# Substitutions in a nanobody against a GFA family protein

The target was a GFA family protein from Gammaproteobacteria.

Target sequence: MITGSCLCGSVKYEIHGEVSDIVHCHCVTCRKAHGAAFSSVAAVKDSDFTLTSNHALGAFESSKGKMRYFCSNCGTQIYAKREGTPHIMEWFNGCEQPS

Starting nanobody, numbered sequentially along the chain: QVQLQESGGGLVQAGGSLRLSCAVSGSSFRIIIMGWYRQAPGKQREFVASIFSNGGTNYRDSVKGRFTISRDNAKNTVYLQMNSLKPEDTAVYYCNALVVDDSGGYEFENYWGQGTQVTVSS

The two are predicted to dock like this:
């Protein structure tokens, strides 16, 4: 089990089961959203991803049908979801577990 | 730049089997997920099965136990074995690859094949 949170702790999550390989994404939206040269990302099945605290969760539609979710209090990017897929894309910047 | 090429579709009687293949080619890409979606005439495209780069699989409930997704990493190819086919499985089947780190791109991208027709007669 992997756990993670935003910087301020208002958004928390758990990941149960396997994640995909972790890759670096250098696309424009990742660079701007993360304020960095790349993001570290893996796919997680919807059924394996649980928000355990989400009252501060914000959302931004970065391209048609794709939402990027972040903590509205501290700005930490949490995950992205594209409509019609059975998975989310997890940003490993908030992961509490070394892998 | 990523190209997906499906094969293996066709006409089959209910209860029969087909095996779909999707070969991925192109330059400079990293694929996290490969999978299959399908679209019947007049309907929205729907998820069928997917496989993570490290082997984790996911299936639409209505195909669980009948369809099996697998991949051959050496060939960059994903397969969908479809058993116990029903008329309701009739659709165009599209291969999909989710590519992350598409150099210079605006957003990480889903790439789609051209589709292969599967027709299941009663």
């Amino acid at each position: 089990m992997i756990t993670g949170s935003c910087l301020c702790g208002s958004v928390k999550y758990e990941i149960h089961g396997e994640v995909s390989d972790i890759v670096h994404c250098h696309c424009v939206t990742c660079r701007k959203a993360h304020g960095a040269a790349f993001s570290s990302v893996a796919a997680v099945k919807d059924s394996d991803f649980t928000l355990t605290s989400n009252h501060a969760l914000g959302a931004f539609e970065s391209s048609k049908g794709k939402m990027r979710y972040f903590c509205s209090n501290c700005g930490t990017q949490i995950y992205a979801k594209r409509e019609g897929t059975p998975h989310i894309m997890e940003w490993f910047n908030g992961c509490e577990q070394p892998s | 730049q990523v190209q997906l090429q499906e094969s293996g579709g066709g006409l089959v009687q209910a209860g029969g089997s087909l095996r779909l293949s999707c070969a991925v080619s192109g330059s400079s890409f990293r694929i996290i997920i490969m999978g299959w979606y399908r679209q019947a005439p007049g309907k929205q495209r729907e998820f069928v099965a997917s496989i993570f780069s490290n082997g984790g699989t996911n299936y639409r409930d209505s195909v669980k136990g009948r369809f099996t997704i697998s991949r051959d990493n050496a060939k960059n190819t994903v397969y969908l074995q479809m058993n116990s086919l029903k008329p309701e499985d009739t659709a165009v089947y599209y291969c999909n690859a989710l590519v992350v780190d598409d150099s210079g791109g605006y957003e990480f991208e889903n790439y789609w094949g051209q589709g292969t027709q599967v027709t299941v007669s009663s």

Every structure and effect reported here came from modelling the complex and scoring its interface, not from measurement.

## 1. Positions 106 and 107

Changing the nanobody's tyrosine 106 to serine and glutamate 107 to glycine was predicted to be deleterious. In CDR3, Tyr106 had lain against target Val28 and Thr29 and made backbone hydrogen bonds with them. Glu107 had hydrogen-bonded to target Thr29, Ser62 and Ser63 and formed salt bridges with Lys66 and Arg68. Both smaller replacements only grazed the target, so either could have been costly. The starting design remained the parent.

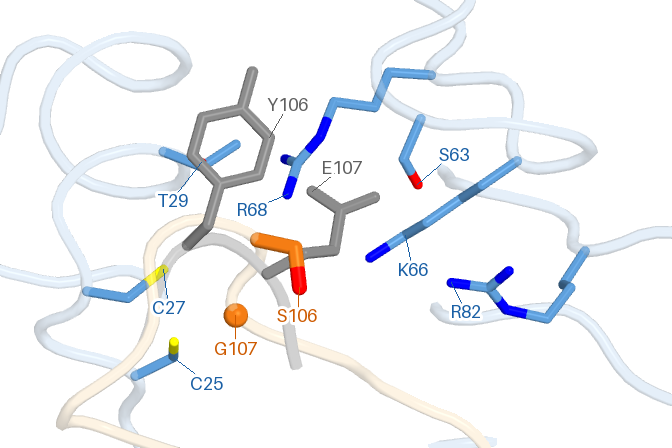
Tyrosine 106 to serine and glutamate 107 to glycine, with old side chains gray, new ones orange, and target residues including Thr29, Lys66 and Arg68 blue. The close-ups each come from a single predicted structure, whose polar contacts are dashed; a bond that most other predictions lack is treated as absent in the text.

## 2. Positions 54 and 101

A design with asparagine 54 to valine and aspartate 101 to asparagine scored below the parent and was dropped. Asn54 in CDR2 had touched target Ser20 and hydrogen-bonded to the backbone of Val19, which a valine side chain cannot do. Asp101 in CDR3 had only skimmed target Cys25 and His26. The new complex could not be modelled reliably, leaving the cause uncertain.

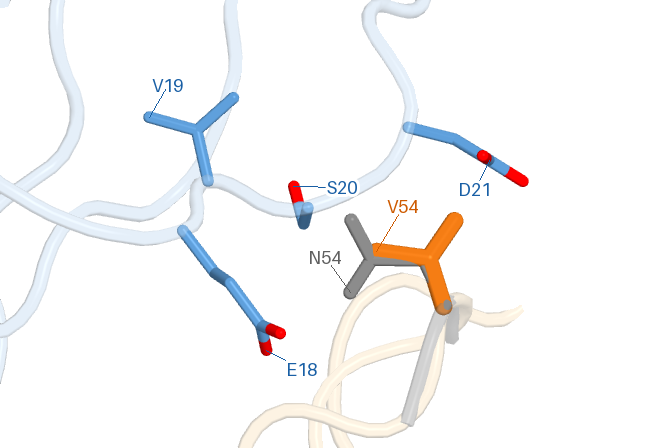
Asparagine 54 to valine, beside target Val19 and Ser20.

## 3. Positions 58 and 101

With asparagine 58 to phenylalanine and aspartate 101 to serine, the nanobody was predicted to bind more weakly. Asn58 in CDR2 had rested against target Lys45 and Pro86, where an aromatic ring may have been too bulky. No dependable pose emerged to check this, and the lost charge at binder position 101 could also have mattered. Neither substitution was kept.

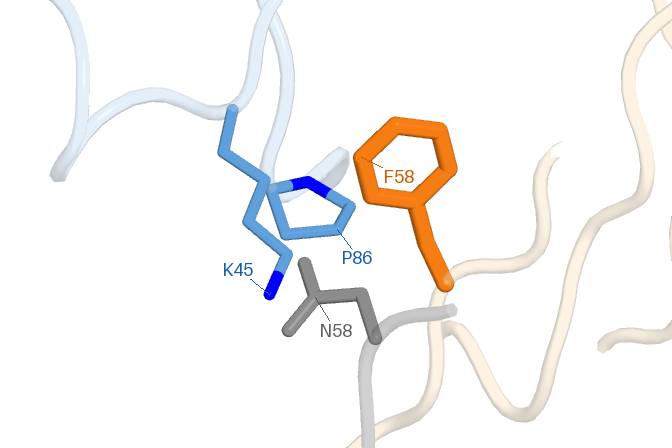
Asparagine 58 to phenylalanine, near target Lys45 and Pro86.

## 4. Positions 33 and 53

Substituting isoleucine 33 to phenylalanine and serine 53 to arginine was predicted to be strongly deleterious, and the parent stayed. Ile33 in CDR1 had fitted against target Ala43 and His87, while Ser53 in CDR2 had hydrogen-bonded to target Asp21. Both replacements added bulk, but the nanobody's placement became too uncertain to show which was responsible.

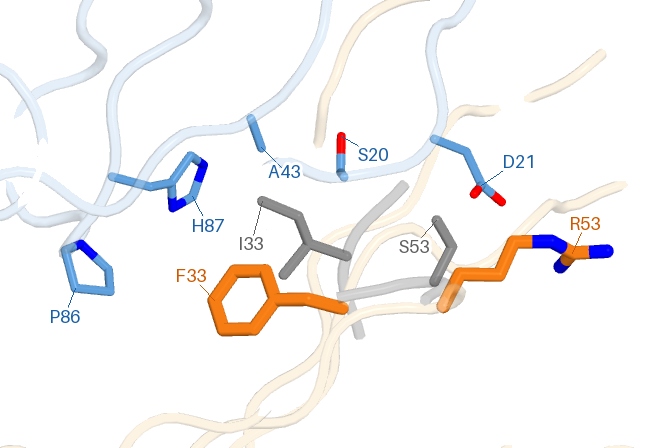
Isoleucine 33 to phenylalanine and serine 53 to arginine, with target Asp21, Ala43 and His87.

## 5. Positions 53 and 58

The design carrying serine 53 to threonine and asparagine 58 to tryptophan was expected to be a weaker binder and was set aside. It had no trustworthy pose. Threonine retained a hydroxyl for target Asp21 but added a methyl group. Tryptophan, like phenylalanine earlier, may have been too large for the site beside target Lys45 and Pro86, although neither ring was tested alone.

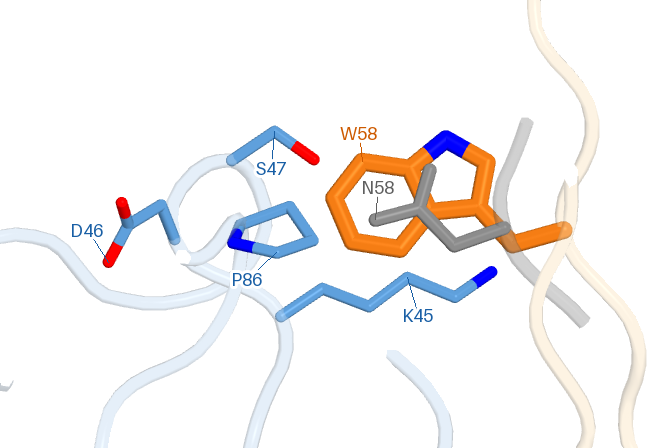
Asparagine 58 to tryptophan, near target Lys45, Asp46 and Pro86.

## 6. Positions 100 and 106

After valine 100 to leucine and tyrosine 106 to leucine, the modelled interface deteriorated sharply. Val100 in CDR3 had made nonpolar contact with target Val23 and Cys25, and Tyr106 had run alongside target Val28 and Thr29. Leucine is hydrophobic but differs in shape from both, so fit may have suffered. No reliable arrangement was found, and the design was discarded.

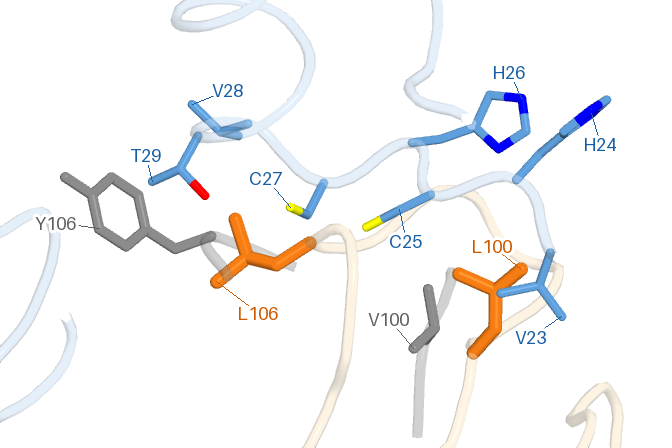
Valine 100 to leucine and tyrosine 106 to leucine, laid onto the parent's pose beside target Val23 through Thr29.

## 7. Positions 56 and 98

The pairing of glycine 56 to aspartate with leucine 98 to valine was predicted to be beneficial, and this design became the parent. Gly56 in CDR2 had merely brushed target Glu18. Asp56 formed a salt bridge with target Lys45, although it also sat near the negative charge of Glu18.

In CDR3, the shorter Val98 gave up most of the contact with target Met89, and binder Phe52 lost its contact with target Val19. The salt bridge was therefore the likeliest source of the gain, though its effect was not isolated.

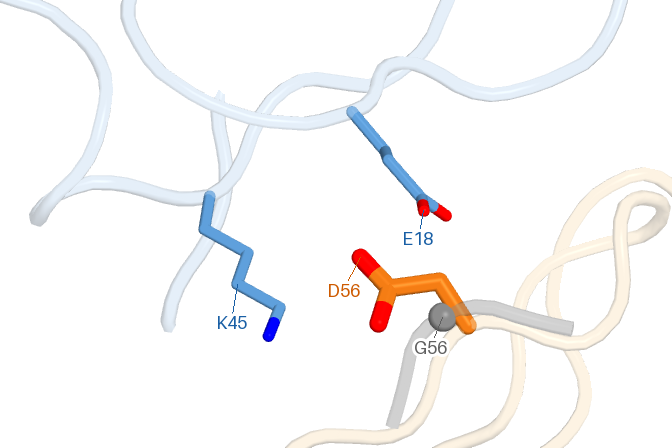
Glycine 56 to aspartate, with target Glu18 and Lys45.

## 8. Positions 53 and 104

Introducing serine 53 to threonine and glycine 104 to arginine gave a design that scored below the new parent and was not kept. Ser53 had hydrogen-bonded to the side chain and backbone of target Asp21, whereas Thr53 hardly reached it. Arg104 found no steady partner, and its CDR3 neighbours Gly105 and Tyr106 lost interactions with target Val28. Threonine's branching or a shift in the loop could each explain the decline.

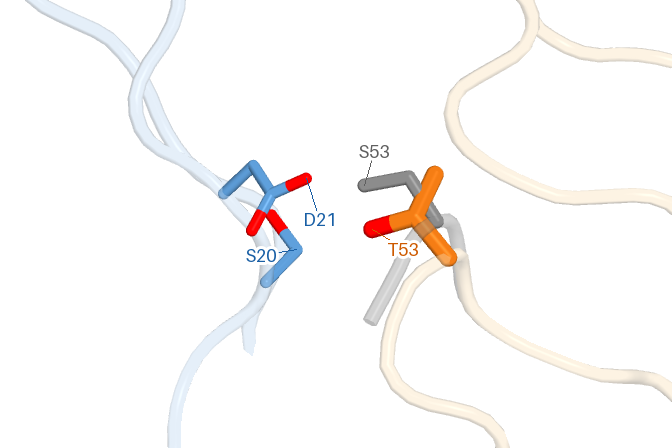
Serine 53 to threonine, beside target Ser20 and Asp21.

## 9. Positions 52 and 102

With phenylalanine 52 to lysine and aspartate 102 to threonine, the nanobody was predicted to bind far more weakly, so the parent stood. Phe52 in CDR2 had covered target Ser20, Ala43, Val44 and Lys45, while Asp102 in CDR3 had only grazed target His24 and His26. Exchanging a broad ring for a positive charge near target Lys45 was the more plausible cause, though the complex was too uncertain to confirm it.

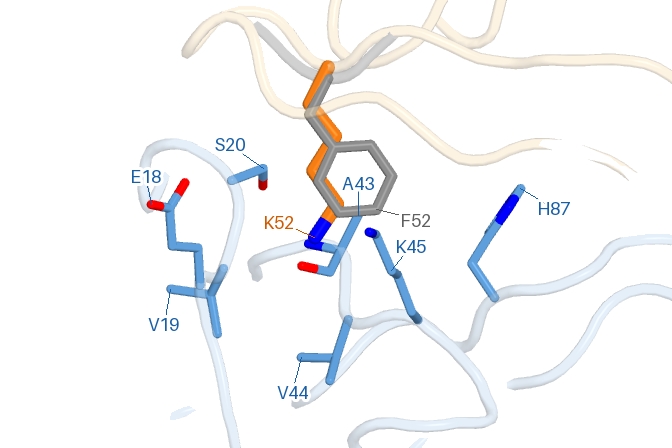
Phenylalanine 52 to lysine, laid onto the parent's pose near target Ser20, Ala43, Val44 and Lys45.

## 10. Positions 56 and 108

The modelled interface deteriorated with aspartate 56 to glycine and phenylalanine 108 to tyrosine, and both were dropped. Glycine removed the salt bridge to target Lys45. Phe108 in CDR3 had nestled among target Cys25, Cys30, Val41, Met89 and Trp91. Tyr108 kept only Val41 from that group, instead touching target Glu90 and hydrogen-bonding through its backbone to Arg82. This suggested that a hydroxyl suited the nonpolar patch poorly.

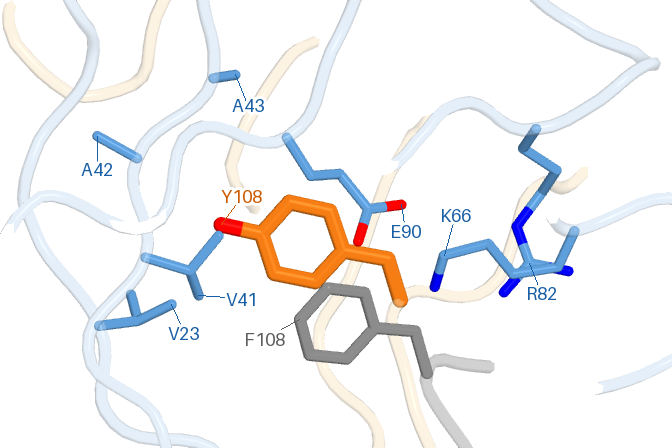
Phenylalanine 108 to tyrosine, with target Val41, Arg82 and Glu90.

## 11. Positions 98 and 104

A design combining valine 98 to leucine and glycine 104 to proline was predicted to bind more tightly and became the parent. Leu98 restored the packing against target Met89. Pro104 had no steady contact itself, but the surrounding loop rearranged. Binder Tyr106 met target Cys27, the Phe108 backbone hydrogen-bonded to target Lys66, and Glu109 to target Ser63, while some interactions with target Val28 and Thr29 disappeared.

Proline restricts backbone motion and may have favoured this loop shape. Its contribution could not be separated from that of leucine.

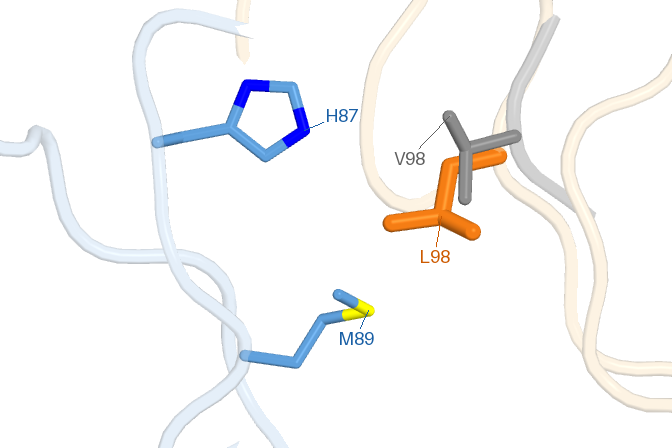
Valine 98 to leucine, beside target His87 and Met89.

## 12. Positions 30 and 107

Together, arginine 30 to glutamate and glutamate 107 to glycine were predicted to be strongly deleterious and were rejected. Arg30 in CDR1 had leaned on target Val23, which the shorter Glu30 scarcely reached. Gly107 lost the hydrogen bond to target Thr29, and binder Glu109 lost its bond to target Ser63. Glycine may have loosened CDR3, but as in design 1 it came with another substitution.

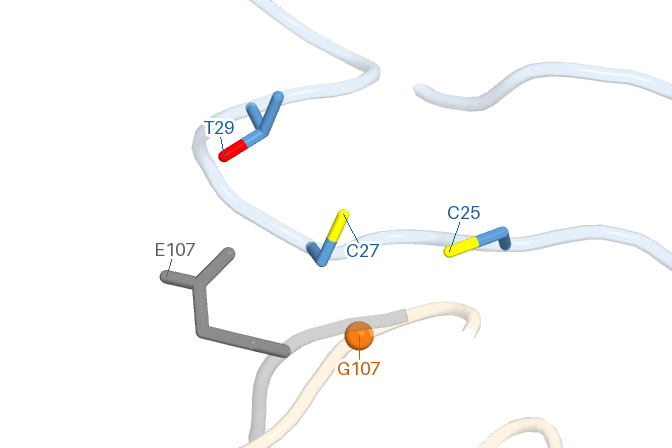
Glutamate 107 to glycine, near target Cys25, Cys27 and Thr29.

## 13. Positions 56 and 108

The design with aspartate 56 to tryptophan and phenylalanine 108 to glutamine scored far below the parent and was abandoned. Tryptophan could not replace the salt bridge to target Lys45, and glutamine offered a polar amide to the hydrophobic patch around target Val41, Met89 and Trp91. Either change could have been damaging, and no credible pose remained to inspect.

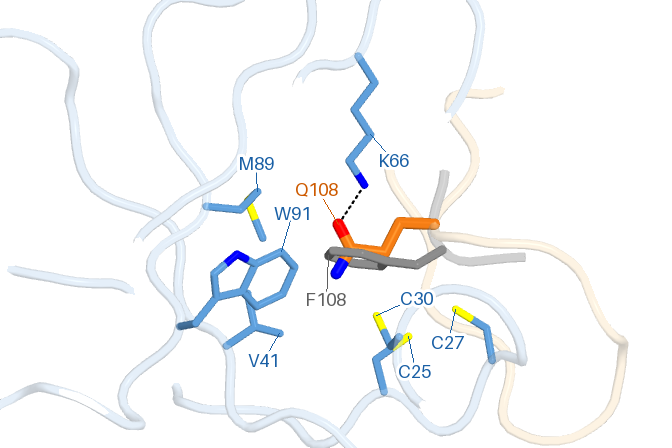
Phenylalanine 108 to glutamine, with target Cys25, Cys30, Val41, Met89 and Trp91.

## 14. Positions 58 and 102

Changing asparagine 58 to threonine and aspartate 102 to glycine was expected to give a weaker binder. Position 58 traded contact with target Lys45 for Pro86, and Gly102 lost a light touch on target His26. Binder Glu107 no longer hydrogen-bonded to target Thr29, although Asp101 gained a bond to the backbone of target His26. These mixed changes did not clearly explain the result, and the parent was retained.

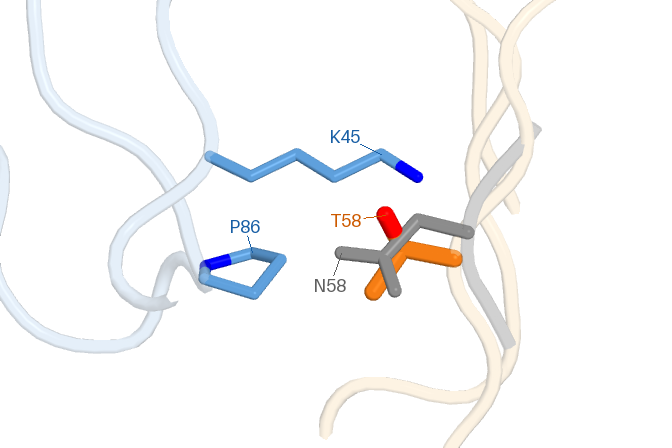
Asparagine 58 to threonine, beside target Lys45 and Pro86.

## 15. Positions 32 and 108

With isoleucine 32 to leucine and phenylalanine 108 to tyrosine, the modelled interface deteriorated greatly, and the design was dropped. Leu32 in CDR1 kept contact with target Val23 but not Ala43. Tyr108 still touched target Cys25, Val41 and Met89, yet lost Cys30, Trp91 and the hydrogen bond to Lys66. As in design 10, the added hydroxyl seemed to keep the ring from seating fully.

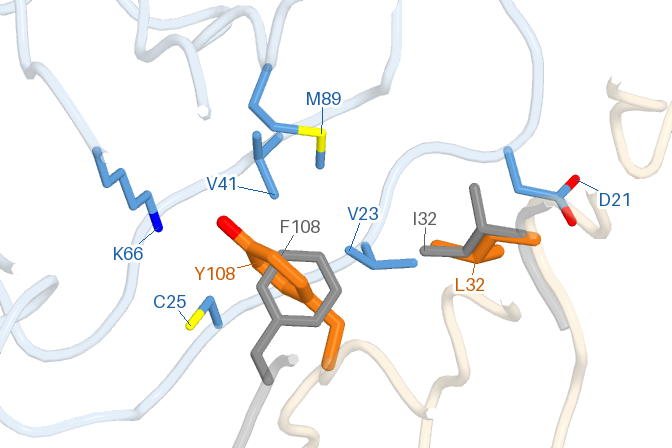
Isoleucine 32 to leucine and phenylalanine 108 to tyrosine, with the parent laid onto the new pose near target Val23, Cys25, Val41 and Met89.

## 16. Positions 32 and 53

The nanobody bearing isoleucine 32 to leucine and serine 53 to arginine was expected to be a stronger binder and became the parent. Ile32 had contacted target Val23 and Ala43, whereas Leu32 reached Val23, Val41 and Ala42. Position 53 moved from target Asp21 to Val23, presumably using the nonpolar stem of arginine. Nearby, binder Phe52 gained contact with target His87, and Asn54 formed hydrogen bonds with target Ser20.

Each substitution had appeared in a design that scored far below its parent. This cast suspicion on their earlier partners, Phe33 and Tyr108, although Leu32 and Arg53 may also have depended on each other or on the changed background.

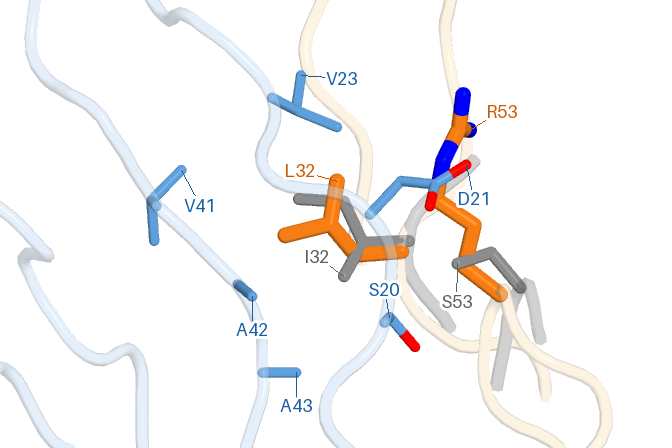
Isoleucine 32 to leucine and serine 53 to arginine, with target Asp21, Val23, Val41 and Ala42.

## 17. Positions 28 and 106

Substituting serine 28 to glycine and tyrosine 106 to tryptophan was predicted to be deleterious, and neither was kept. Local contacts offered little explanation: binder position 28 had no steady partner, and either ring at 106 only brushed target Cys27. The effect may have been indirect, since Leu32 lost target Val41 and Ala42, and Arg53 left target Val23 for a salt bridge with Asp21. A new charge pair thus did not guarantee a gain.

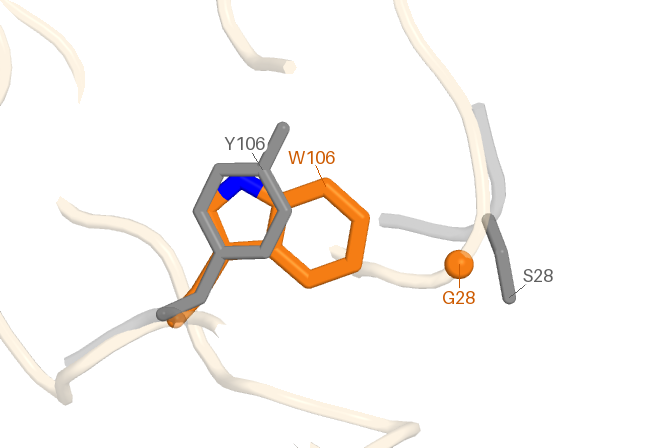
Serine 28 to glycine and tyrosine 106 to tryptophan, with no target residue close enough to be drawn.

## 18. Positions 100 and 106

A design with valine 100 to isoleucine and tyrosine 106 to tryptophan scored below the parent and was set aside. Ile100 preserved the contacts with target Val23 and Cys25, and Trp106 now pressed against target His26 and Cys27. However, binder Leu32 lost target Ala42, Glu107 lost target Cys27, and Asn54 lost a hydrogen bond to target Ser20. The extra bulk may have disturbed the fit elsewhere.

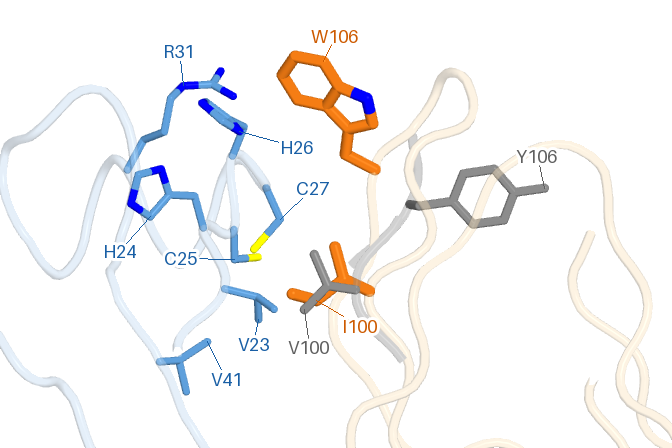
Valine 100 to isoleucine and tyrosine 106 to tryptophan, near target Val23, Cys25, His26 and Cys27.

## 19. Positions 28 and 56

After serine 28 to glycine and aspartate 56 to glycine, the nanobody was predicted to bind much more weakly, and the parent was kept. The complex could no longer be placed with confidence. Binder Ser28 had made no steady contact, so removing the Asp56 salt bridge to target Lys45 was the likelier cause, though added flexibility in CDR1 could have contributed.

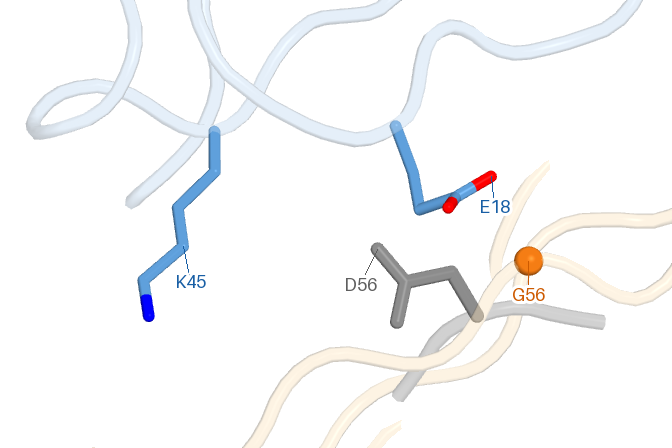
Aspartate 56 to glycine, with target Glu18 and Lys45.

## The resulting design and the target's preferences

Design 16 was the best overall. It scored far above the starting nanobody, and its interface was predicted with moderate confidence. It carried isoleucine 32 to leucine, serine 53 to arginine, glycine 56 to aspartate and glycine 104 to proline.

Final sequence: QVQLQESGGGLVQAGGSLRLSCAVSGSSFRILIMGWYRQAPGKQREFVASIFRNGDTNYRDSVKGRFTISRDNAKNTVYLQMNSLKPEDTAVYYCNALVVDDSPGYEFENYWGQGTQVTVSS

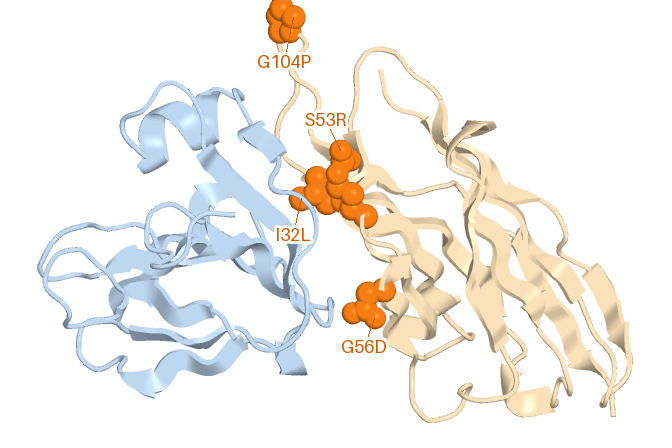
The final complex, with the target pale blue, the nanobody pale orange and side chains that differ from the start as orange spheres.

The predictions favoured a closely fitted hydrophobic centre. Binder Phe108 occupied the patch formed by target Cys25, Cys30, Val41, Met89 and Trp91. Aliphatic side chains at binder positions 32, 33, 98 and 100 covered target Val23, Cys25, Val41 to Ala43, His87 and Met89. The ring of Phe52 lay across target Ala43 to Lys45, and Arg53 added contact with target Val23.

Around this centre, they favoured polar side chains with specific partners: Asp56 for target Lys45, Asn54 for target Ser20 and Glu107 for target Thr29. The best design also kept the compact Asn58 beside target Lys45, paired Glu109 with target Arg82, and had proline at binder position 104, possibly to shape CDR3.

The predictions disfavoured designs with tyrosine or glutamine at binder position 108, lysine at 52, aromatic rings at 33 or 58, larger side chains at 100, or glycine at 107. Replacing Asp56 or Tyr106 also accompanied a decline each time. Because substitutions always came in pairs, these preferences remained inferences, best supported where they recurred with different partners, as for Asp56 and Phe108.